The target was a CopG family transcriptional regulator from Actinomycetes.

Target sequence: MSPTPRSVRFEDAVLDKLAKFVMEHPGLSVSAAVNLLITEALRMEEHPGVLFRTGPSGRRAVVTGGPDVWEVIRAIRATRAAEPDATADEIVTMTAEYSGLPSHQVRAAIRYWSDYPDEIDTQIAAAEGAAQKAEERWRREQGLLAS

Starting minibinder sequence: LKELLPVILKKKDELYEIYKEILKEIRKNLPAGSSEQVWKLAKAWKDISEGNDKLRAAYVKVRRIVKEEEAQ

Here is the predicted structure of the unmutated complex.
Amino acid sequence: MSPTPRSVRFEDAVLDKLAKFVMEHPGLSVSAAVNLLITEALRMEEHPGVLFRTGPSGRRAVVTGGPDVWEVIRAIRATRAAEPDATADEIVTMTAEYSGLPSHQVRAAIRYWSDYPDEIDTQIAAAEGAAQKAEERWRREQGLLAS
Amino acid sequence: LKELLPVILKKKDELYEIYKEILKEIRKNLPAGSSEQVWKLAKAWKDISEGNDKLRAAYVKVRRIVKEEEAQ
Repeated sequence: MSPTPRSVRFEDAVLDKLAKFVMEHPGLSVSAAVNLLITEALRMEEHPGVLFRTGPSGRRAVVTGGPDVWEVIRAIRATRAAEPDATADEIVTMTAEYSGLPSHQVRAAIRYWSDYPDEIDTQIAAAEGAAQKAEERWRREQGLLAS
Repeated sequence: LKELLPVILKKKDELYEIYKEILKEIRKNLPAGSSEQVWKLAKAWKDISEGNDKLRAAYVKVRRIVKEEEAQ
């Protein structure tokens, strides 16, 4: 089902900035860029401790003044693995201490993940799989080249 | 005992610097296409990441002992 078109009048200064954004993100249509930027702005209203940045792997949620949200969630999981019997509050405190972050940044990341778990879990899985993907690529090359 | 916690955190910061340097080297080699060097660097990066997980585990264990002493 396609969304209903809407007519919107943009001020010239906004259009100039939008055009620049589209140029800097190859493969992104104007329509997709508007939807992306509005979605991120609305998510920031719901999650005031989170913003969005473009990185090597695309757009990602970032704790304001801190690391990427996926990095915090991965750190939480590592902390839970190291201390399975710790309470939720203890996990937040230990994660914050070891990571050098205020606890409110850890909690902001948790709340964002709670609303968008598939997005964040995909980023974690991609990061954790990078070494294995590099090994698989090398092994395929060696297999082809070995007569 | 309590003084071990900042020592561990200092070592974590040093380990994290190595982690970042390896990641920079991986990025430099990806466009060049040397799959063997990228693979070897990715393996080292994974080992550093696992070392950080072990250092985290040591931190949380020492921290628990400190907190148990403070509750006495």

All structures and changes in binding described here were predicted by computer, and none was measured in the lab.

The first trial made Leu55→Lys/Arg63→Tyr in the binder, which was predicted to bind far more weakly than the parent sequence, meaning the best design up to that point. Arg63 had rested against the target's Met94 and formed a salt bridge with its Glu97, while Leu55 had only grazed target Tyr98. Tyrosine lacks the positive charge for that bridge, but the variant could not be placed reliably on the target, and neither mutation could be singled out. Both were dropped.

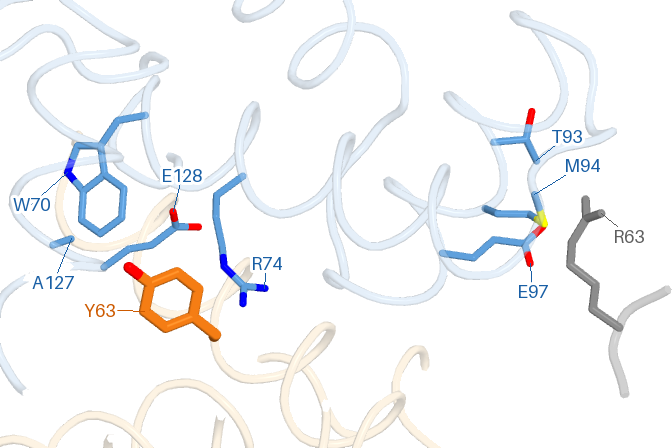
Arg63→Tyr, overlaid on the parent's pose, with the old side chain gray, the new one orange and target residues, including Met94 and Glu97, blue. Only one of the repeated predictions is pictured each time, with dashes for its possible hydrogen bonds; only those that persist from model to model count as bonds in the text.

Leu9→Glu/Leu30→Ala was also predicted to bind much more weakly and was discarded. In the binder's first helix, Leu9 had lain against target Tyr98, and Leu30 had just reached target Arg137. No dependable binding arrangement emerged for the variant, although a charged glutamate would plausibly be a poor substitute for leucine beside an aromatic ring.

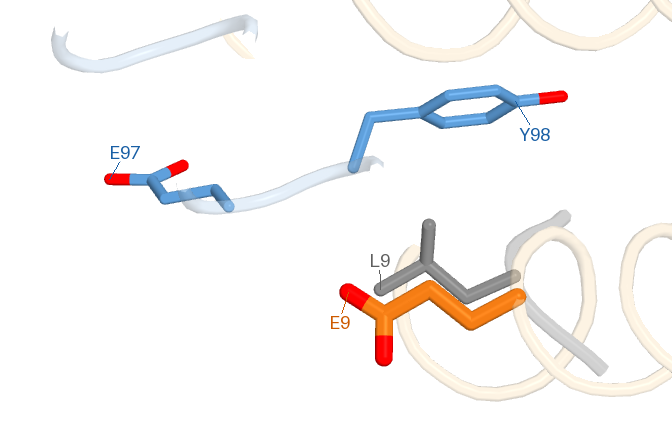
Leu9→Glu in the binder, shown with target Glu97 and Tyr98.

With Arg63→Val alone, the binder was predicted to bind more weakly. Valine still touched target Met94 but lost both the packing and the salt bridge with target Glu97. This single mutation suggested that hydrophobic contact was not enough here, and that arginine's reach and charge mattered. Arg63 stayed.

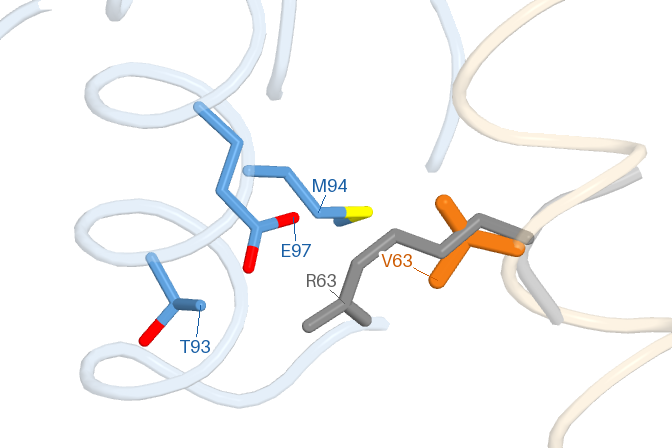
Arg63→Val in the binder, with target Thr93, Met94 and Glu97.

The fourth trial, Leu9→Lys/Tyr59→Phe, gave a design predicted to bind far more weakly. Lys9 merely skimmed the target from Glu97 to Gly100, where leucine had packed against Tyr98. Phe59 kept the ring contacts with target Glu97 and Tyr98 but had no hydroxyl to hydrogen bond with Glu97. The binder also shifted, losing the hydrogen bond from its Asn52 to target Tyr98 and the salt bridge from its Asp53 to target Arg74. Either mutation could have started this rearrangement, and neither was kept.

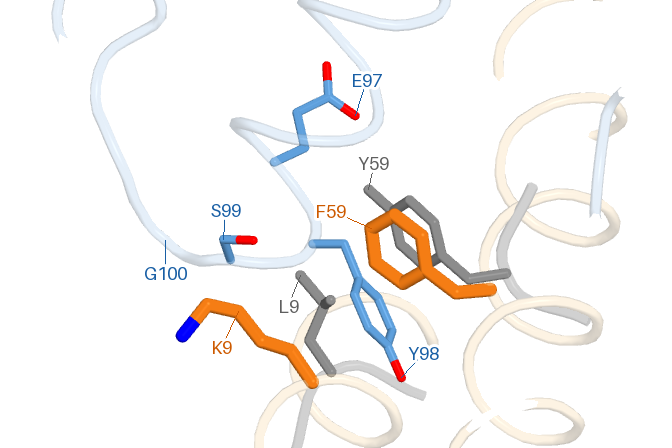
Leu9→Lys/Tyr59→Phe, with target Glu97, Tyr98, Ser99 and Gly100.

Asp53→Asn/Arg63→Met was likewise predicted to bind much more weakly. Asn53 made no lasting contact in place of the salt bridge to target Arg74, and Met63 lay against target Glu97 without a charge to pair with it. Binder Asn52 lost its hydrogen bonds to target Tyr98 as well. Since the replacements were roughly similar in shape to the originals, the missing charges were a likely cause. The parent sequence stood.

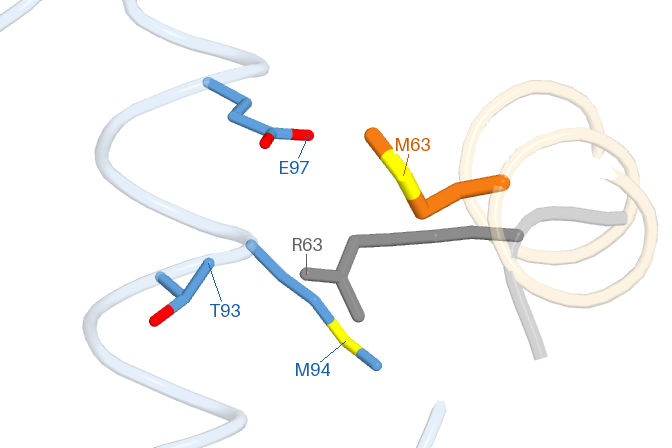
Arg63→Met in the binder, shown with target Thr93, Met94 and Glu97.

After Glu36→Asn/Arg56→Trp, the binder was predicted to bind far more weakly. Arg56 had stretched across target Ala75, Ala78, Thr79 and Tyr98, with its backbone hydrogen bonded to Tyr98. Tryptophan touched target Thr79, Met94 and Tyr98 but gave up the alanines and that bond, while Asn36 traded packing on target Trp138 for a hydrogen bond to it. The binder moved, and its Asp53 parted from target Arg74. The bulky indole may have fitted poorly, though its effect was not isolated, and the pair was rejected.

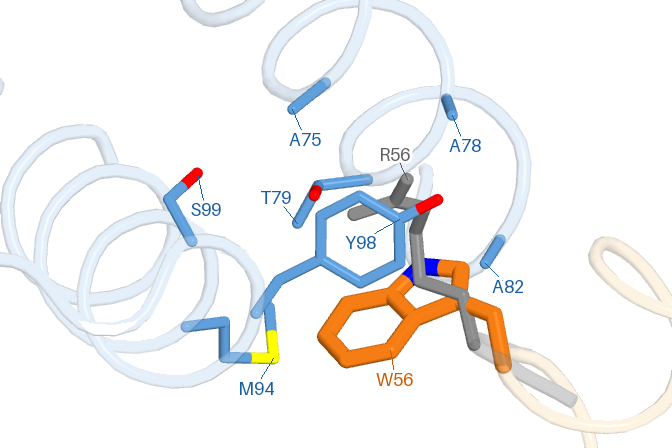
Arg56→Trp, with target residues including Ala75, Ala78, Thr79, Met94 and Tyr98.

Leu23→Lys, in the seventh trial, was predicted to bind more tightly and became the parent sequence. Leucine had made no persistent contact with the target, and lysine only brushed its Glu71. So faint a contact did not fully explain the gain, but a positive charge near an acidic residue could have helped, since electrostatic attraction does not require close packing.

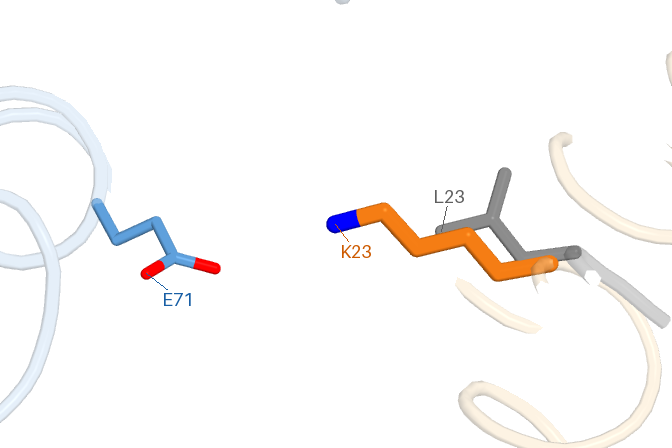
Leu23→Lys in the binder, shown with target Glu71.

Made on this new parent sequence, Glu36→Ser/Tyr59→Arg was predicted to bind much more weakly and was set aside. Glu36 had leaned on target Trp138, and Tyr59 had packed against target Glu97 and Tyr98 while hydrogen bonding to Glu97. Arginine might seem a natural partner for that glutamate, but the variant's position was too uncertain to show any new contacts. Losing the tyrosine ring, the packing at position 36, or both may have been responsible.

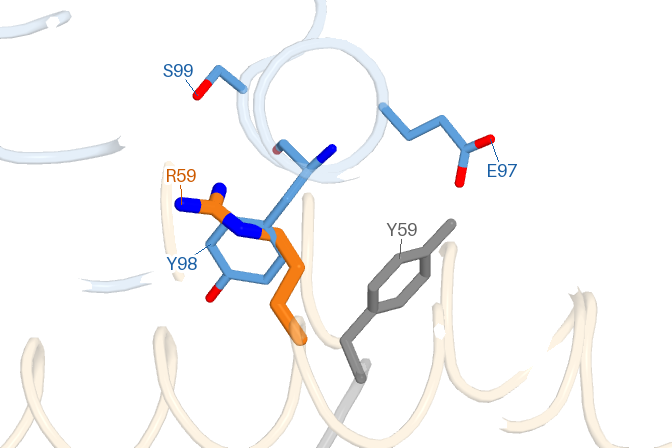
Tyr59→Arg, overlaid on the parent's pose, with target Glu97, Tyr98 and Ser99.

The single mutation Arg56→Ile left the binder predicted to bind far more weakly. It removed a positive charge that sat close to target Arg74 and preserved packing against target Ala75, Ala78, Thr79 and Tyr98, which on paper looked harmless. The backbone hydrogen bond to Tyr98 disappeared, however. The contacts did not readily account for so large a loss, but arginine evidently contributed more than any repulsion cost, and it was retained.

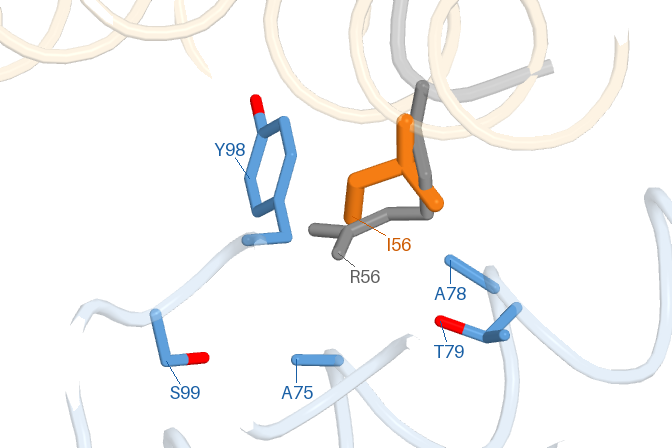
Arg56→Ile, with target Ala75, Ala78, Thr79, Tyr98 and Ser99.

In the tenth trial, Arg27→Tyr/Val60→Leu was predicted to bind more tightly. Arg27 had scarcely reached target Pro56, whereas tyrosine settled against both Pro56 and Ser57. Val60 had touched target Ala82 and Met94, and the longer leucine met Thr79, Glu83 and Met94. Elsewhere, binder Tyr16 gained a hydrogen bond to target Glu71 and binder Trp45 packed against target Ala127 and Ala130, though binder Tyr59 lost its packing on target Glu97. Fuller packing at either mutated site could have explained the gain, and both mutations were carried forward.

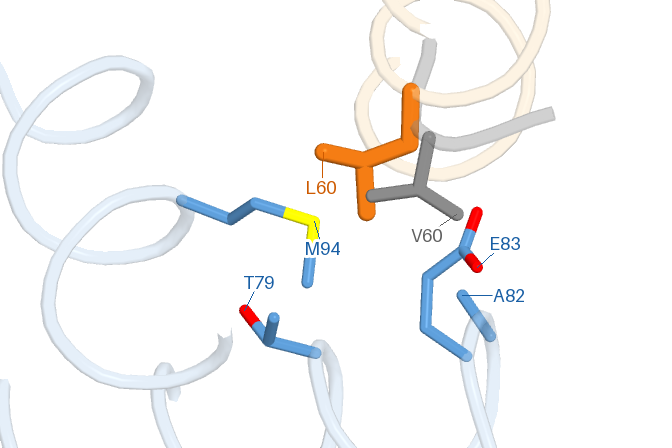
Val60→Leu, with target Thr79, Ala82, Glu83 and Met94.

Trp39→Tyr was predicted to bind about as tightly as the parent sequence. Tyrosine covered the same target residues as tryptophan, namely Ala134, Glu135 and Trp138, so a smaller aromatic ring seemed sufficient against this helix. With nothing gained, Trp39 remained.

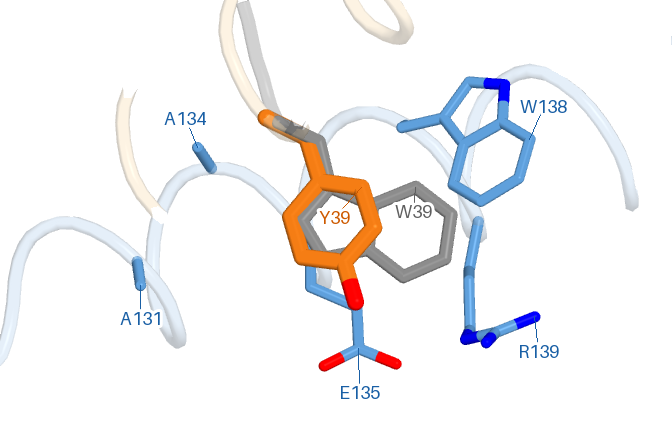
Trp39→Tyr, with target residues including Ala134, Glu135 and Trp138.

The variant carrying Tyr16→Phe/Asp53→Pro was predicted to bind much more weakly and went no further. The mutations removed the hydroxyl that had bonded to target Glu71 and the carboxylate that had paired with target Arg74. Proline also lacks the backbone amide hydrogen that a helix uses, so it may have distorted the binder's second helix. Without a trustworthy model of the complex, these possibilities could not be told apart.

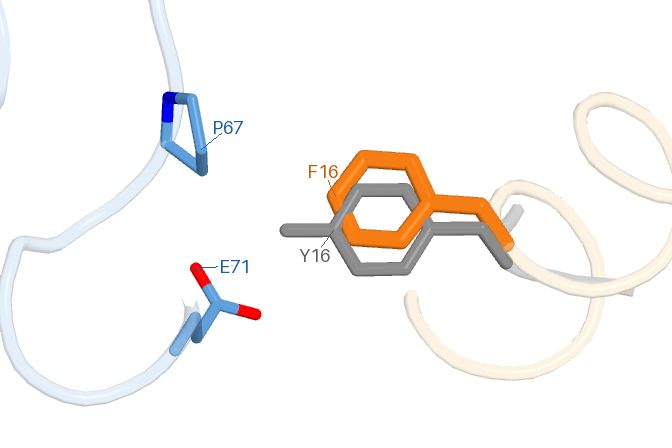
Tyr16→Phe, overlaid on the parent's pose, with target Pro67 and Glu71.

Trp39→Tyr/Arg64→Lys left predicted binding essentially unchanged. Tyr39 again made the contacts of tryptophan, and Lys64 preserved the salt bridge to target Glu83, suggesting that either positive side chain could serve. A hydrogen bond from binder Ser49 to target Arg74 vanished at no evident cost. The mutations were not adopted.

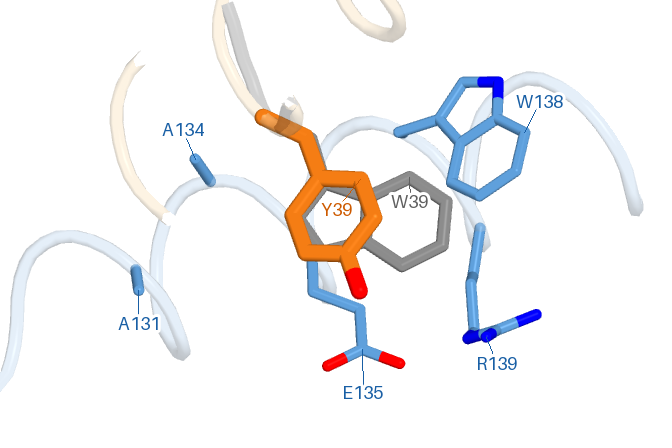
Trp39→Tyr, shown with target Ala131, Ala134, Glu135, Trp138 and Arg139.

With Lys43→Ala/Lys46→Arg, the binder was again predicted to bind about as tightly as before. Position 43 only grazed target Ala131 with either side chain, and Arg46 packed against that alanine as lysine had. Binder Tyr27 exchanged packing on target Ser57 for a hydrogen bond to it. Neither lysine appeared specifically required, but the parent sequence was left as it was.

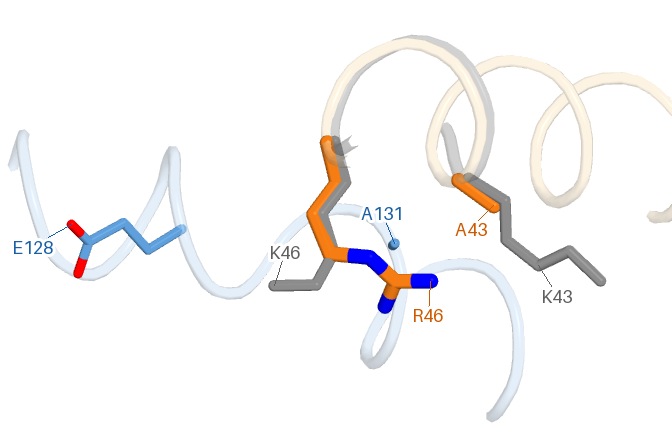
Lys43→Ala/Lys46→Arg, with target Glu128 and Ala131.

Tyr27→Ser/Arg56→Tyr was predicted to bind far more weakly and was dropped. The small serine hardly reached target Pro56 and no longer covered Ser57. Tyr56 kept the backbone hydrogen bond to target Tyr98 and added a hydrogen bond to Thr79, but lost contact with Ala75. Binder Asn52 and Ser49 also lost their hydrogen bonds to target Tyr98 and Arg74, respectively. Preserving the backbone bond at position 56 was therefore not enough in this variant, although Ser27 may have shared the blame.

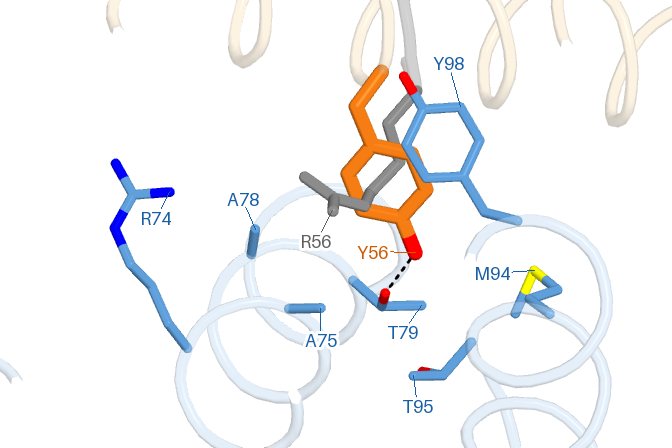
Arg56→Tyr, with target residues including Arg74, Ala75, Ala78, Thr79 and Tyr98.

Ile22→Thr/Ser49→Thr was predicted to bind more tightly, and both mutations were kept. Position 22 had no stable target contact before or after, and Thr49 only brushed target Arg74, to which serine had hydrogen bonded, so the mutated residues' own contacts did not explain the result. Elsewhere, binder Tyr19 gained packing and a hydrogen bond with target Glu71, and binder Lys23 gained a salt bridge to target Asp68. Binder Tyr16 lost its bond to Glu71, and Tyr27 and Trp45 lost some packing. The first helix may have settled more favorably against the acidic residues.

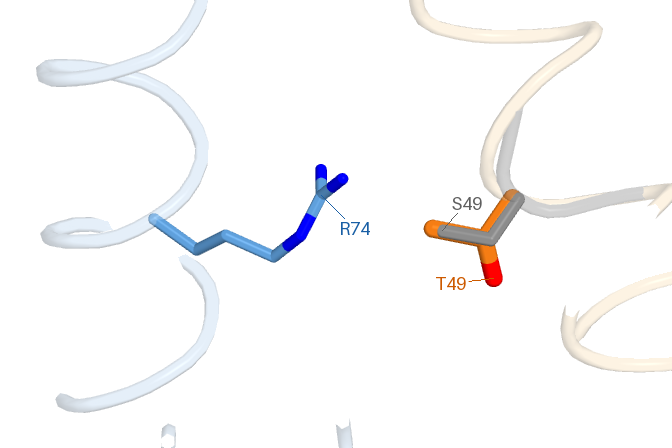
Ser49→Thr in the binder, shown with target Arg74.

The best design overall carried Ile22→Thr/Leu23→Lys/Arg27→Tyr/Ser49→Thr/Val60→Leu. It was predicted to bind far more tightly than the starting design, and its interface was modelled with confidence.

Final sequence: LKELLPVILKKKDELYEIYKETKKEIYKNLPAGSSEQVWKLAKAWKDITEGNDKLRAAYLKVRRIVKEEEAQ

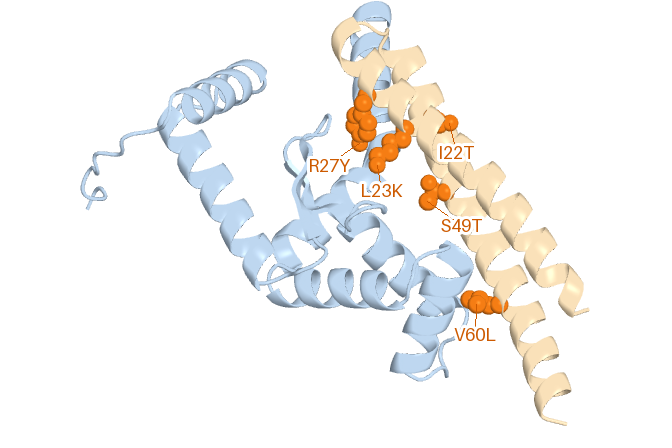
The whole final complex, with the target pale blue, the binder pale orange and the side chains that differ from the start as orange spheres.

Taken together, the predictions favored a binder that surrounded target Tyr98, using a hydrophobic Leu9 alongside Lys12, Asn52, Arg56 and Tyr59. Arginine was preferred at position 56 in every comparison, despite the like charge nearby. Around this center they favored complementary charges: binder Asp53 for target Arg74, Arg63 for target Glu97, arginine or lysine at 64 for target Glu83, and Lys23 for target Asp68 and Glu71. Farther out, either tryptophan or tyrosine at binder position 39 suited the helix bearing target Trp138. The binder's Tyr27 and Leu60, packing against target Pro56 and around Met94 respectively, were favored as a pair, as were its threonines at 22 and 49, while positions 43 and 46 tolerated the changes tried.

The clearest changes to avoid, because they were tested alone, were replacing binder Arg56 or Arg63 with a branched hydrophobic residue. Paired mutations also argued, less directly, against a charge at position 9, an aromatic ring at 56, and giving up Asp53 or Tyr59.